User: The target is nicotinate-nucleotide adenylyltransferase from Thiofilum.

Target sequence: MIGLLGGTFDPIHFGHLRIALEVADALDLEQVRFIPNRVPPHRRQPLASGAERLMMIQAAIQGESRFVADDRELRQDKTSYTVHTLQALHQEFPHQSWAFIIGVDAFLPLQSWFEWQNLFKLTHFIVVGRPGYALTNPSETAWFQPYLVDSVADLTRHSVGKVLPIGIQGLDISATQLRNMIAREQNPRYLTPDSVCAMIKAQQLYKNKV

Starting minibinder: NELYDEIIRLFAEFYEAFRKGEDKEKAEELYAKLFKAFNKVSPSEWSPLMEKIQAFLKKINAESSSSSSSR

Backbone model:
């Protein structure tokens, strides 16, 4: 089973790395693929280029052999929908079981995603929250009850189509807060790897407020 | 190709700068060269190049950890 962690990664930080590591350990994942997205031209663009974000990811994941940077969405010249990314992964790796790693806040509105029902034919979902979080509001949770499992063992009995909520300690770091700190000339050290800090400084990234 | 070999070498030197506690200014200069070289690579070649970089770093990390201890 291979984990998938999508995001803008503008920049990658220890919040991303801790989620990936804690999920990989909890599920005994053989790999986690970091997939930087391509933002559509009509939406707010990332401040760092696709090349800059990819290089920062590659530097940040050094030291963990299970982590891989996957540039497949950056190679597209149009909007990347998650269903198409998963279809491409299945074409390249036809017998692989995927675990899509997602925060609870992004998962609850998943029904708004393009062809969201087809996602359950292509991947499991690992819904990450703080330890002891509960999915208790029926108006938000009823739609995924048929997919829900409560253990890793139950998840791994299936190749696809299950939802496993897990609590992880993680780190409360956001790329927006980190970019704002850098724009105010504050030191990003200990929020992202030193190699990423050096890349940000060398390219003068995030110096201007957005 | 020679461009790929340069990028792999520069990435390894950049990453090692943090492990060895080298000058932060040197690390920034290494990345400036690395990124300039990487921008010459078409996006279609990024994935194979990233795989080669990771394989190279995994190899040198394994070599450094396999050194014999003396008593």
């Amino acid at each position: 089973m291979i984990g998938l962690l999508g995001g803008t990664f503008d920049p990658i930080h220890f919040g991303h790395l801790r989620i990936a590591l804690e999920v990989a350990d909890a599920l005994d994942l053989e790999q986690v693929r970091f997939i930087p997205n391509r933002v559509p031209p009509h939406r707010r663009q990332p401040l760092a280029s696709g090349a800059e974000r990819l290089m920062m990811i590659q530097a940040a994941i050094q030291g963990e052999s299970r982590f891989v940077a996957d540039d497949r969405e950056l190679r597209q010249d149009k909007t990347s929908y998650t269903v198409h990314t998963l279809q491409a992964l299945h074409q390249e790796f036809p017998h692989q079981s995927w675990a899509f790693i997602i925060g609870v806040d992004a998962f609850l509105p998943l029904q708004s995603w393009f062809e969201w029902q087809n996602l359950f034919k292509l991947t499991h979902f690992i819904v990450v929250g703080r330890p002891g979080y509960a999915l208790t509001n029926p108006s938000e949770t009823a739609w995924f009850q048929p997919y829900l499992v409560d253990s890793v063992a139950d998840l791994t009995r299936h190749s696809v189509g299950k939802v496993l909520p897990i609590g992880i300690q993680g780190l409360d770091i956001s790329a927006t807060q980190l970019r704002n700190m850098i724009a105010r000339e504050q030191n990003p050290r200990y929020l992202t790897p030193d190699s990423v800090c050096a890349m940000i400084k060398a390219q003068q990234l995030y110096k201007n407020k957005v | 190709n020679e461009l790929y070999d340069e990028i792999i070498r520069l990435f390894a030197e950049f990453y090692e700068a943090f492990r060895k506690g080298e000058d932060k200014e040197k690390a920034e200069e290494l990345y400036a060269k690395l990124f300039k070289a990487f921008n010459k690579v078409s996006p279609s070649e990024w994935s194979p190049l990233m795989e080669k970089i990771q394989a190279f770093l995994k190899k040198i990390n394994a070599e450094s950890s396999s050194s014999s201890s003396s008593r």

Advisor: All structures and binding effects here are computed predictions, not measurements.

User: Do the binder mutations F38I and W46Y hurt binding?

Advisor: Yes, predicted binding is weaker. In the template, our best design so far, F38 on helix 2 rests against target A51 and M55, while W46 on helix 3 covers target G50, A51, L54, D71 and L74. Smaller side chains may cover this patch less well, but the mutant cannot be placed reliably.

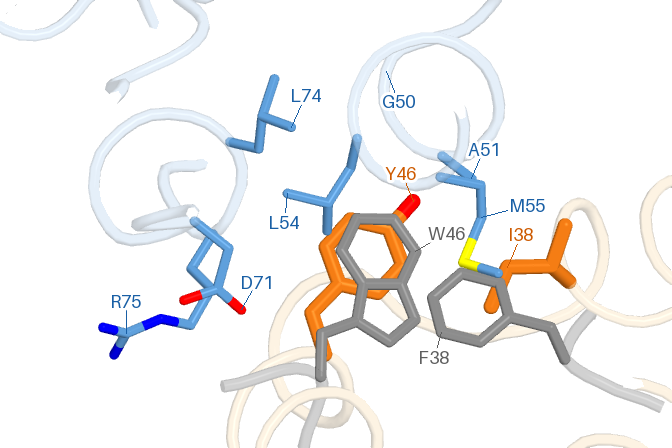
F38I and W46Y near target A51, L54, M55 and L74, with old side chains gray, new ones orange and target residues blue. Here and below, any dashes link polar atoms that lie close in one sampled model; the text counts only contacts that most of the models share.

User: Do P43E and I53V compromise recognition of the target?

Advisor: Yes, predicted recognition suffers badly. On helix 3, P43 only grazes target D71 and R75, and I53 target Q58. Such light contacts don't explain the loss, and the mutant's position is uncertain.

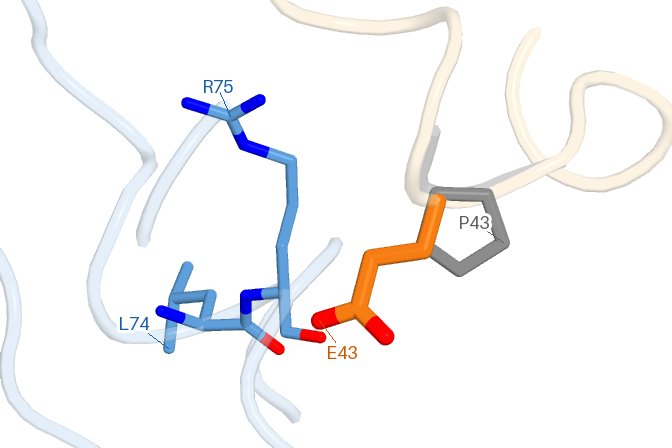
P43E overlaid on the template's pose, near target L74 and R75.

User: How would F14L and I53A change the interaction?

Advisor: They would weaken it greatly in the model, leaving no dependable pose. F14 on helix 1 lies against target S195, A198 and M199, which leucine may cover poorly. Trimming I53 could also loosen the binder's own fold.

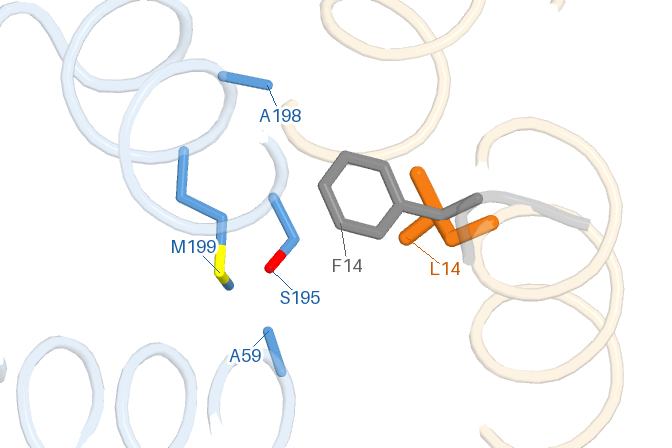
F14L near target S195, A198 and M199.

User: Do F14H and F38A hurt binding?

Advisor: Yes, predicted binding falls sharply, with no clear docking arrangement. Histidine brings polarity to the position facing target A198 and M199, and alanine removes the ring against target A51 and M55. Either could cost hydrophobic contact.

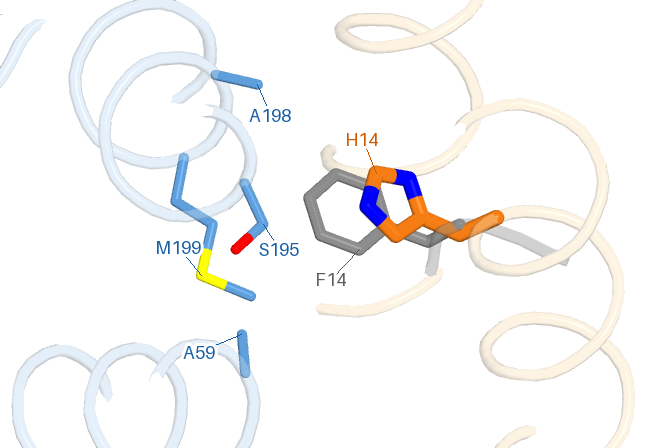
F14H overlaid on the template's pose, near target S195, A198 and M199.

User: Do Y31Q and W46Y compromise recognition?

Advisor: Yes, severely, according to the prediction. Y31 on helix 2 spans target M55, M199, A202 and Q203. Flexible, polar glutamine probably suits those methionines poorly, but W46 also shrinks, and the new contacts are unresolved.

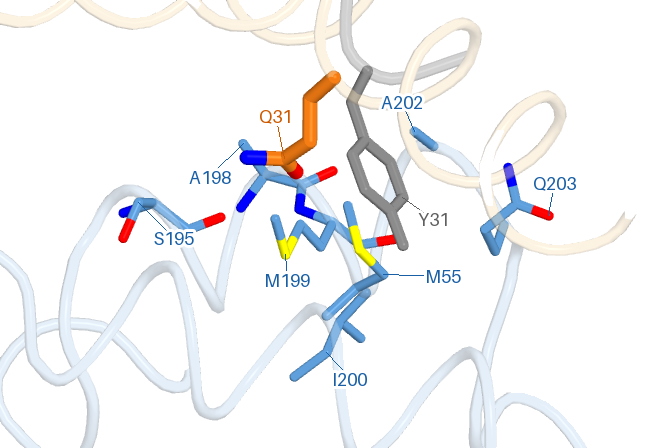
Y31Q overlaid on the template's pose, near target M55, M199, A202 and Q203.

User: How would E28K and L34E change the interaction?

Advisor: They are expected to weaken it greatly. On helix 2, E28 forms a salt bridge with target K201, and L34 touches target M55. The mutations could set like charges together and bury a carboxylate, though no trustworthy pose confirms this.

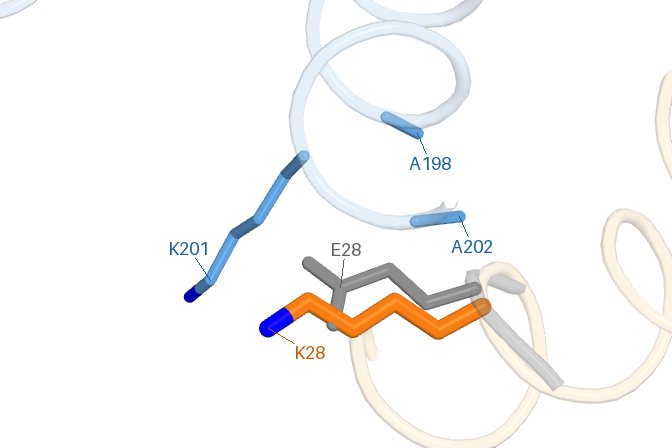
E28K overlaid on the template's pose, near target A198, K201 and A202.

User: Do F35M and I53S hurt binding?

Advisor: Yes, computed binding is far weaker, and the placement is doubtful. F35 on helix 2 contacts target A51, E52, M55 and Q203, and methionine lacks its broad, rigid face. Polar serine at binder position 53 might also unsettle helix 3.

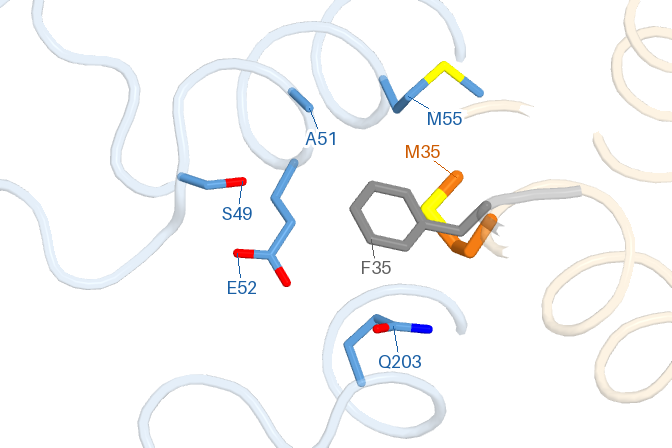
F35M overlaid on the template's pose, near target A51, E52, M55 and Q203.

User: Do F38Y and Q54R compromise recognition?

Advisor: Yes, modelled recognition drops steeply, without a convincing pose. Q54 on helix 3 hydrogen-bonds to the backbone of target F67, which longer arginine may fail to do. Tyrosine also adds a hydroxyl near the nonpolar target residues A51 and M55.

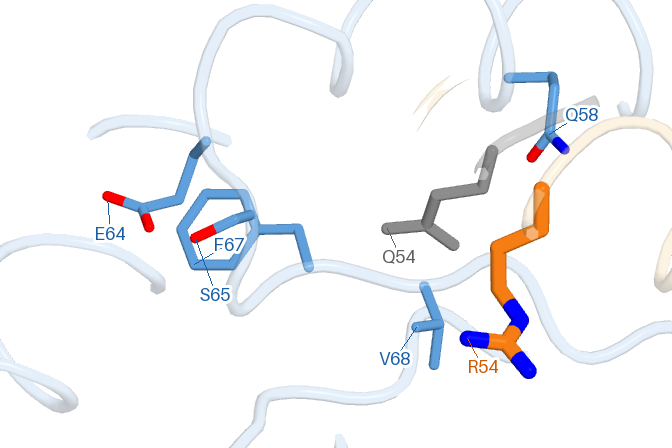
Q54R near target Q58, S65, F67 and V68.

User: How would E28A and S47N change the interaction?

Advisor: The prediction is that they would weaken it. Alanine cannot keep the salt bridge to target K201. S47 on helix 3 bonds to target D71 through its backbone, so asparagine need not break that link, though it might crowd it. The mutant's contacts remain uncertain.

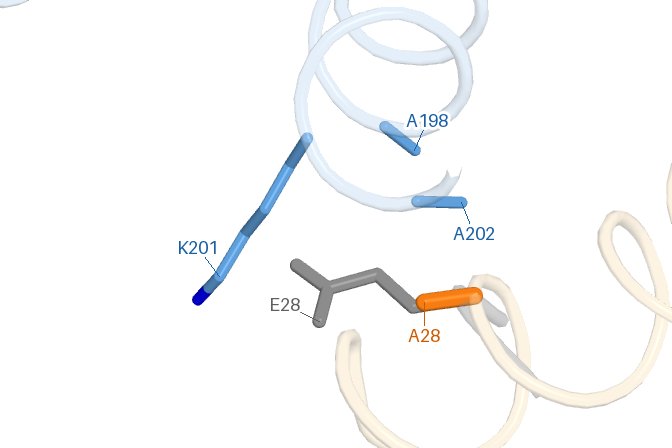
E28A near target A198, K201 and A202.

User: Do F18I and Y31F hurt binding?

Advisor: No, predicted binding improves greatly, and this mutant becomes the template. On helix 1, I18 keeps the contacts with target D194 and S195 but loses A198. F31 meets the same target residues as tyrosine did: M55, M199, A202 and Q203. Shedding a hydroxyl may suit that largely nonpolar patch, though neither mutation is tested alone. Binder E28 loses its salt bridge to target K201, so that pairing appears dispensable.

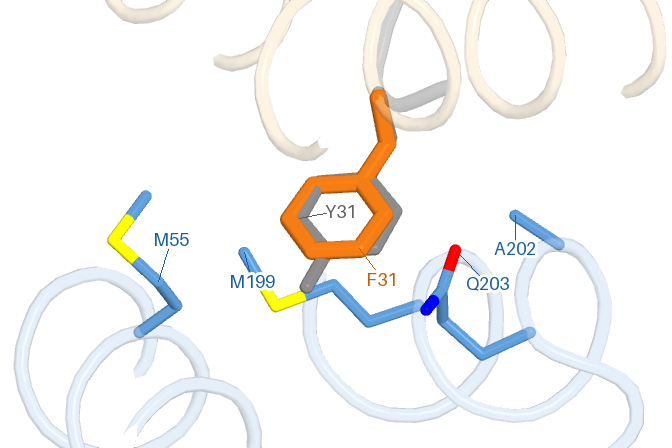
Y31F near target M55, M199, A202 and Q203.

User: Do F11E and F31W compromise recognition?

Advisor: Yes, predicted recognition is much poorer. F11 on helix 1 sits against target M55, Q58 and A59, whereas glutamate just brushes M55. W31 keeps phenylalanine's partners, but binder Q54 loses its bond to target F67, and binder K58 leaves target S65. The charge or the extra bulk may shift the binder.

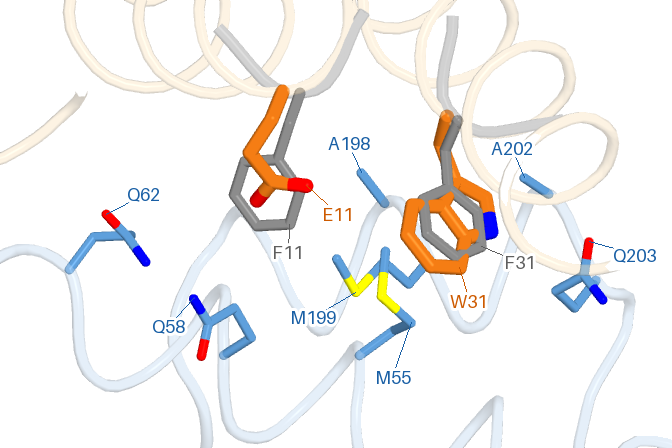
F11E and F31W near target M55, Q58, M199 and A202.

User: How would A32K and P43K change the interaction?

Advisor: They would strengthen it in the model, and both join the template. A32 on helix 2 has no lasting target contact, but lysine reaches target A202, which binder E28 now touches too. K43 lies against target R75, which proline only skimmed. Lysine's long hydrocarbon stem may extend the interface, even beside a like charge.

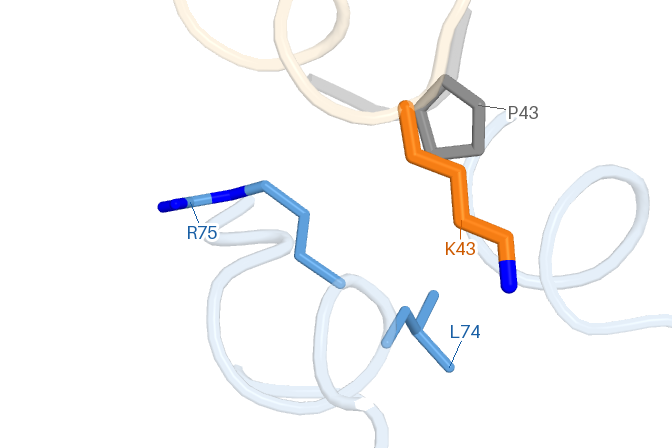
P43K near target L74 and R75.

User: Do F31W and F35R hurt binding?

Advisor: Yes, predicted binding is much weaker. W31 adds a hydrogen bond to target Q203, and R35 forms a salt bridge with target E52 while losing phenylalanine's contact with A51. New polar links evidently don't guarantee a gain. Both mutants carrying W31 fare badly, suggesting it is too bulky.

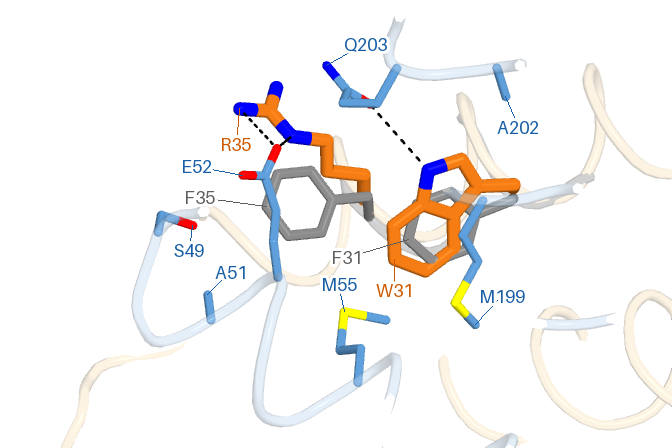
F31W and F35R near target E52, M55, M199 and Q203.

User: Do R19E and R71Q compromise recognition?

Advisor: No, predicted recognition is essentially unaffected, and the template stays. Neither position, on the binder's helix 1 and at its tail, holds a steady target contact before or after, which probably explains why the charges matter little.

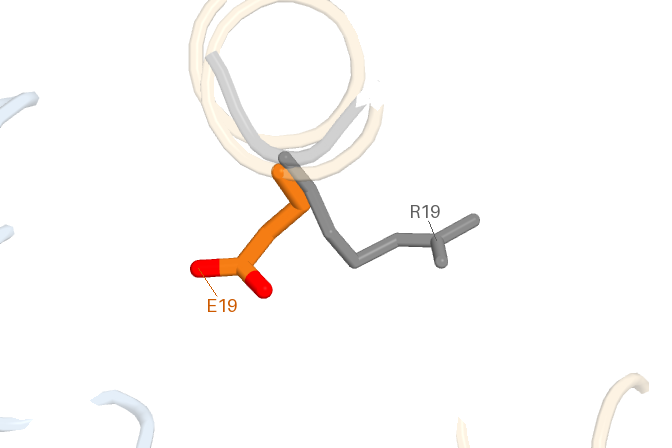
R19E, with no target residue close enough to draw.

User: How would E28L and F35R change the interaction?

Advisor: They likely wouldn't change it, by prediction, so neither is kept. L28 adds target A198 to glutamate's partners, K201 and A202. R35 leaves target A51 but touches M55, hydrogen-bonds to S49 and pairs with E52. Elsewhere, binder F11 gains target M199 and binder I18 regains A198, while binder K24 nears the like-charged target R189. Gains and losses may cancel. Arginine's tolerance here points further toward W31 as the earlier problem.

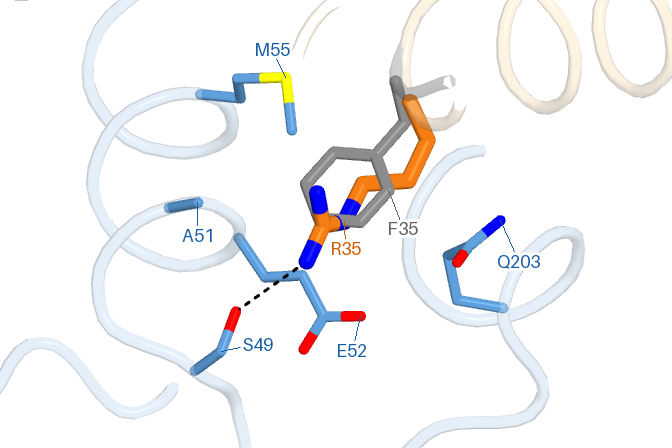
F35R near target S49, E52, M55 and Q203.

User: Do E28L and K58D hurt binding?

Advisor: Yes, computed binding weakens. L28 again adds target A198, but on helix 3, short aspartate hardly reaches target S65, where lysine rested. Binder Q54 gains hydrogen bonds to target Q58 and Q62, yet the mutant still falls behind. K58D is the likelier cause, though it isn't isolated.

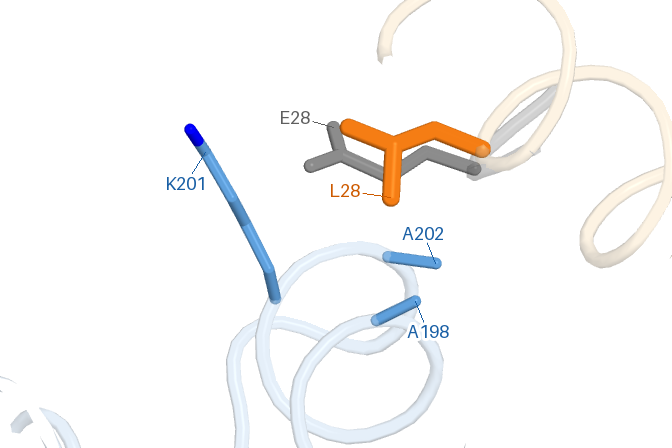
E28L near target A198, K201 and A202.

User: Which design is best overall, and what does this target want?

Advisor: The best carries F18I, Y31F, A32K and P43K. It is predicted to bind far better than the start, with a confidently modelled interface.

Final sequence: NELYDEIIRLFAEFYEAIRKGEDKEKAEELFKKLFKAFNKVSKSEWSPLMEKIQAFLKKINAESSSSSSSR

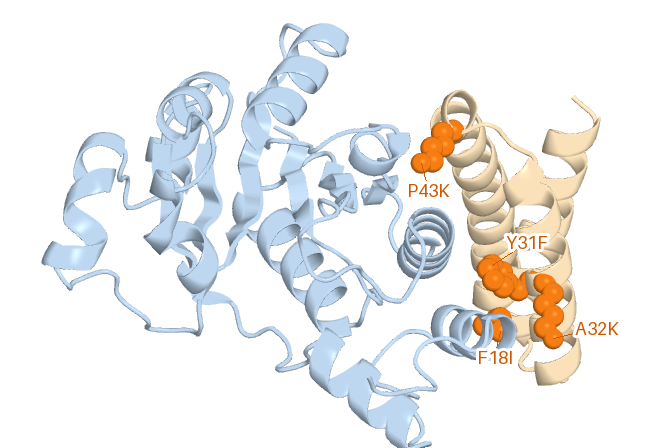
The final complex, with the target pale blue, the binder pale orange and side chains that differ from the start as orange spheres.

The predictions favor a hydrophobic center over target A51, L54, M55, A198 and M199, supplied by binder F11, F14, F31, L34, F35, F38, W46 and M50. Phenylalanine appears best among the residues tried at 31, alongside isoleucine at 18, while 35 can accept arginine in some settings.

At the rim, they favor long side chains: binder K32, K43 and K58 against target A202, R75 and S65. The best design also has hydrogen bonds from binder S47, Q54 and N61 to target D71, F67 and Q62, each involving a backbone.

They disfavor shrinking the central aromatics, putting acids at binder positions 11 or 34, tryptophan at 31, and replacing I53, and an added salt bridge offers no assured gain. Because every mutation came paired with another, these preferences for single positions remain inferences.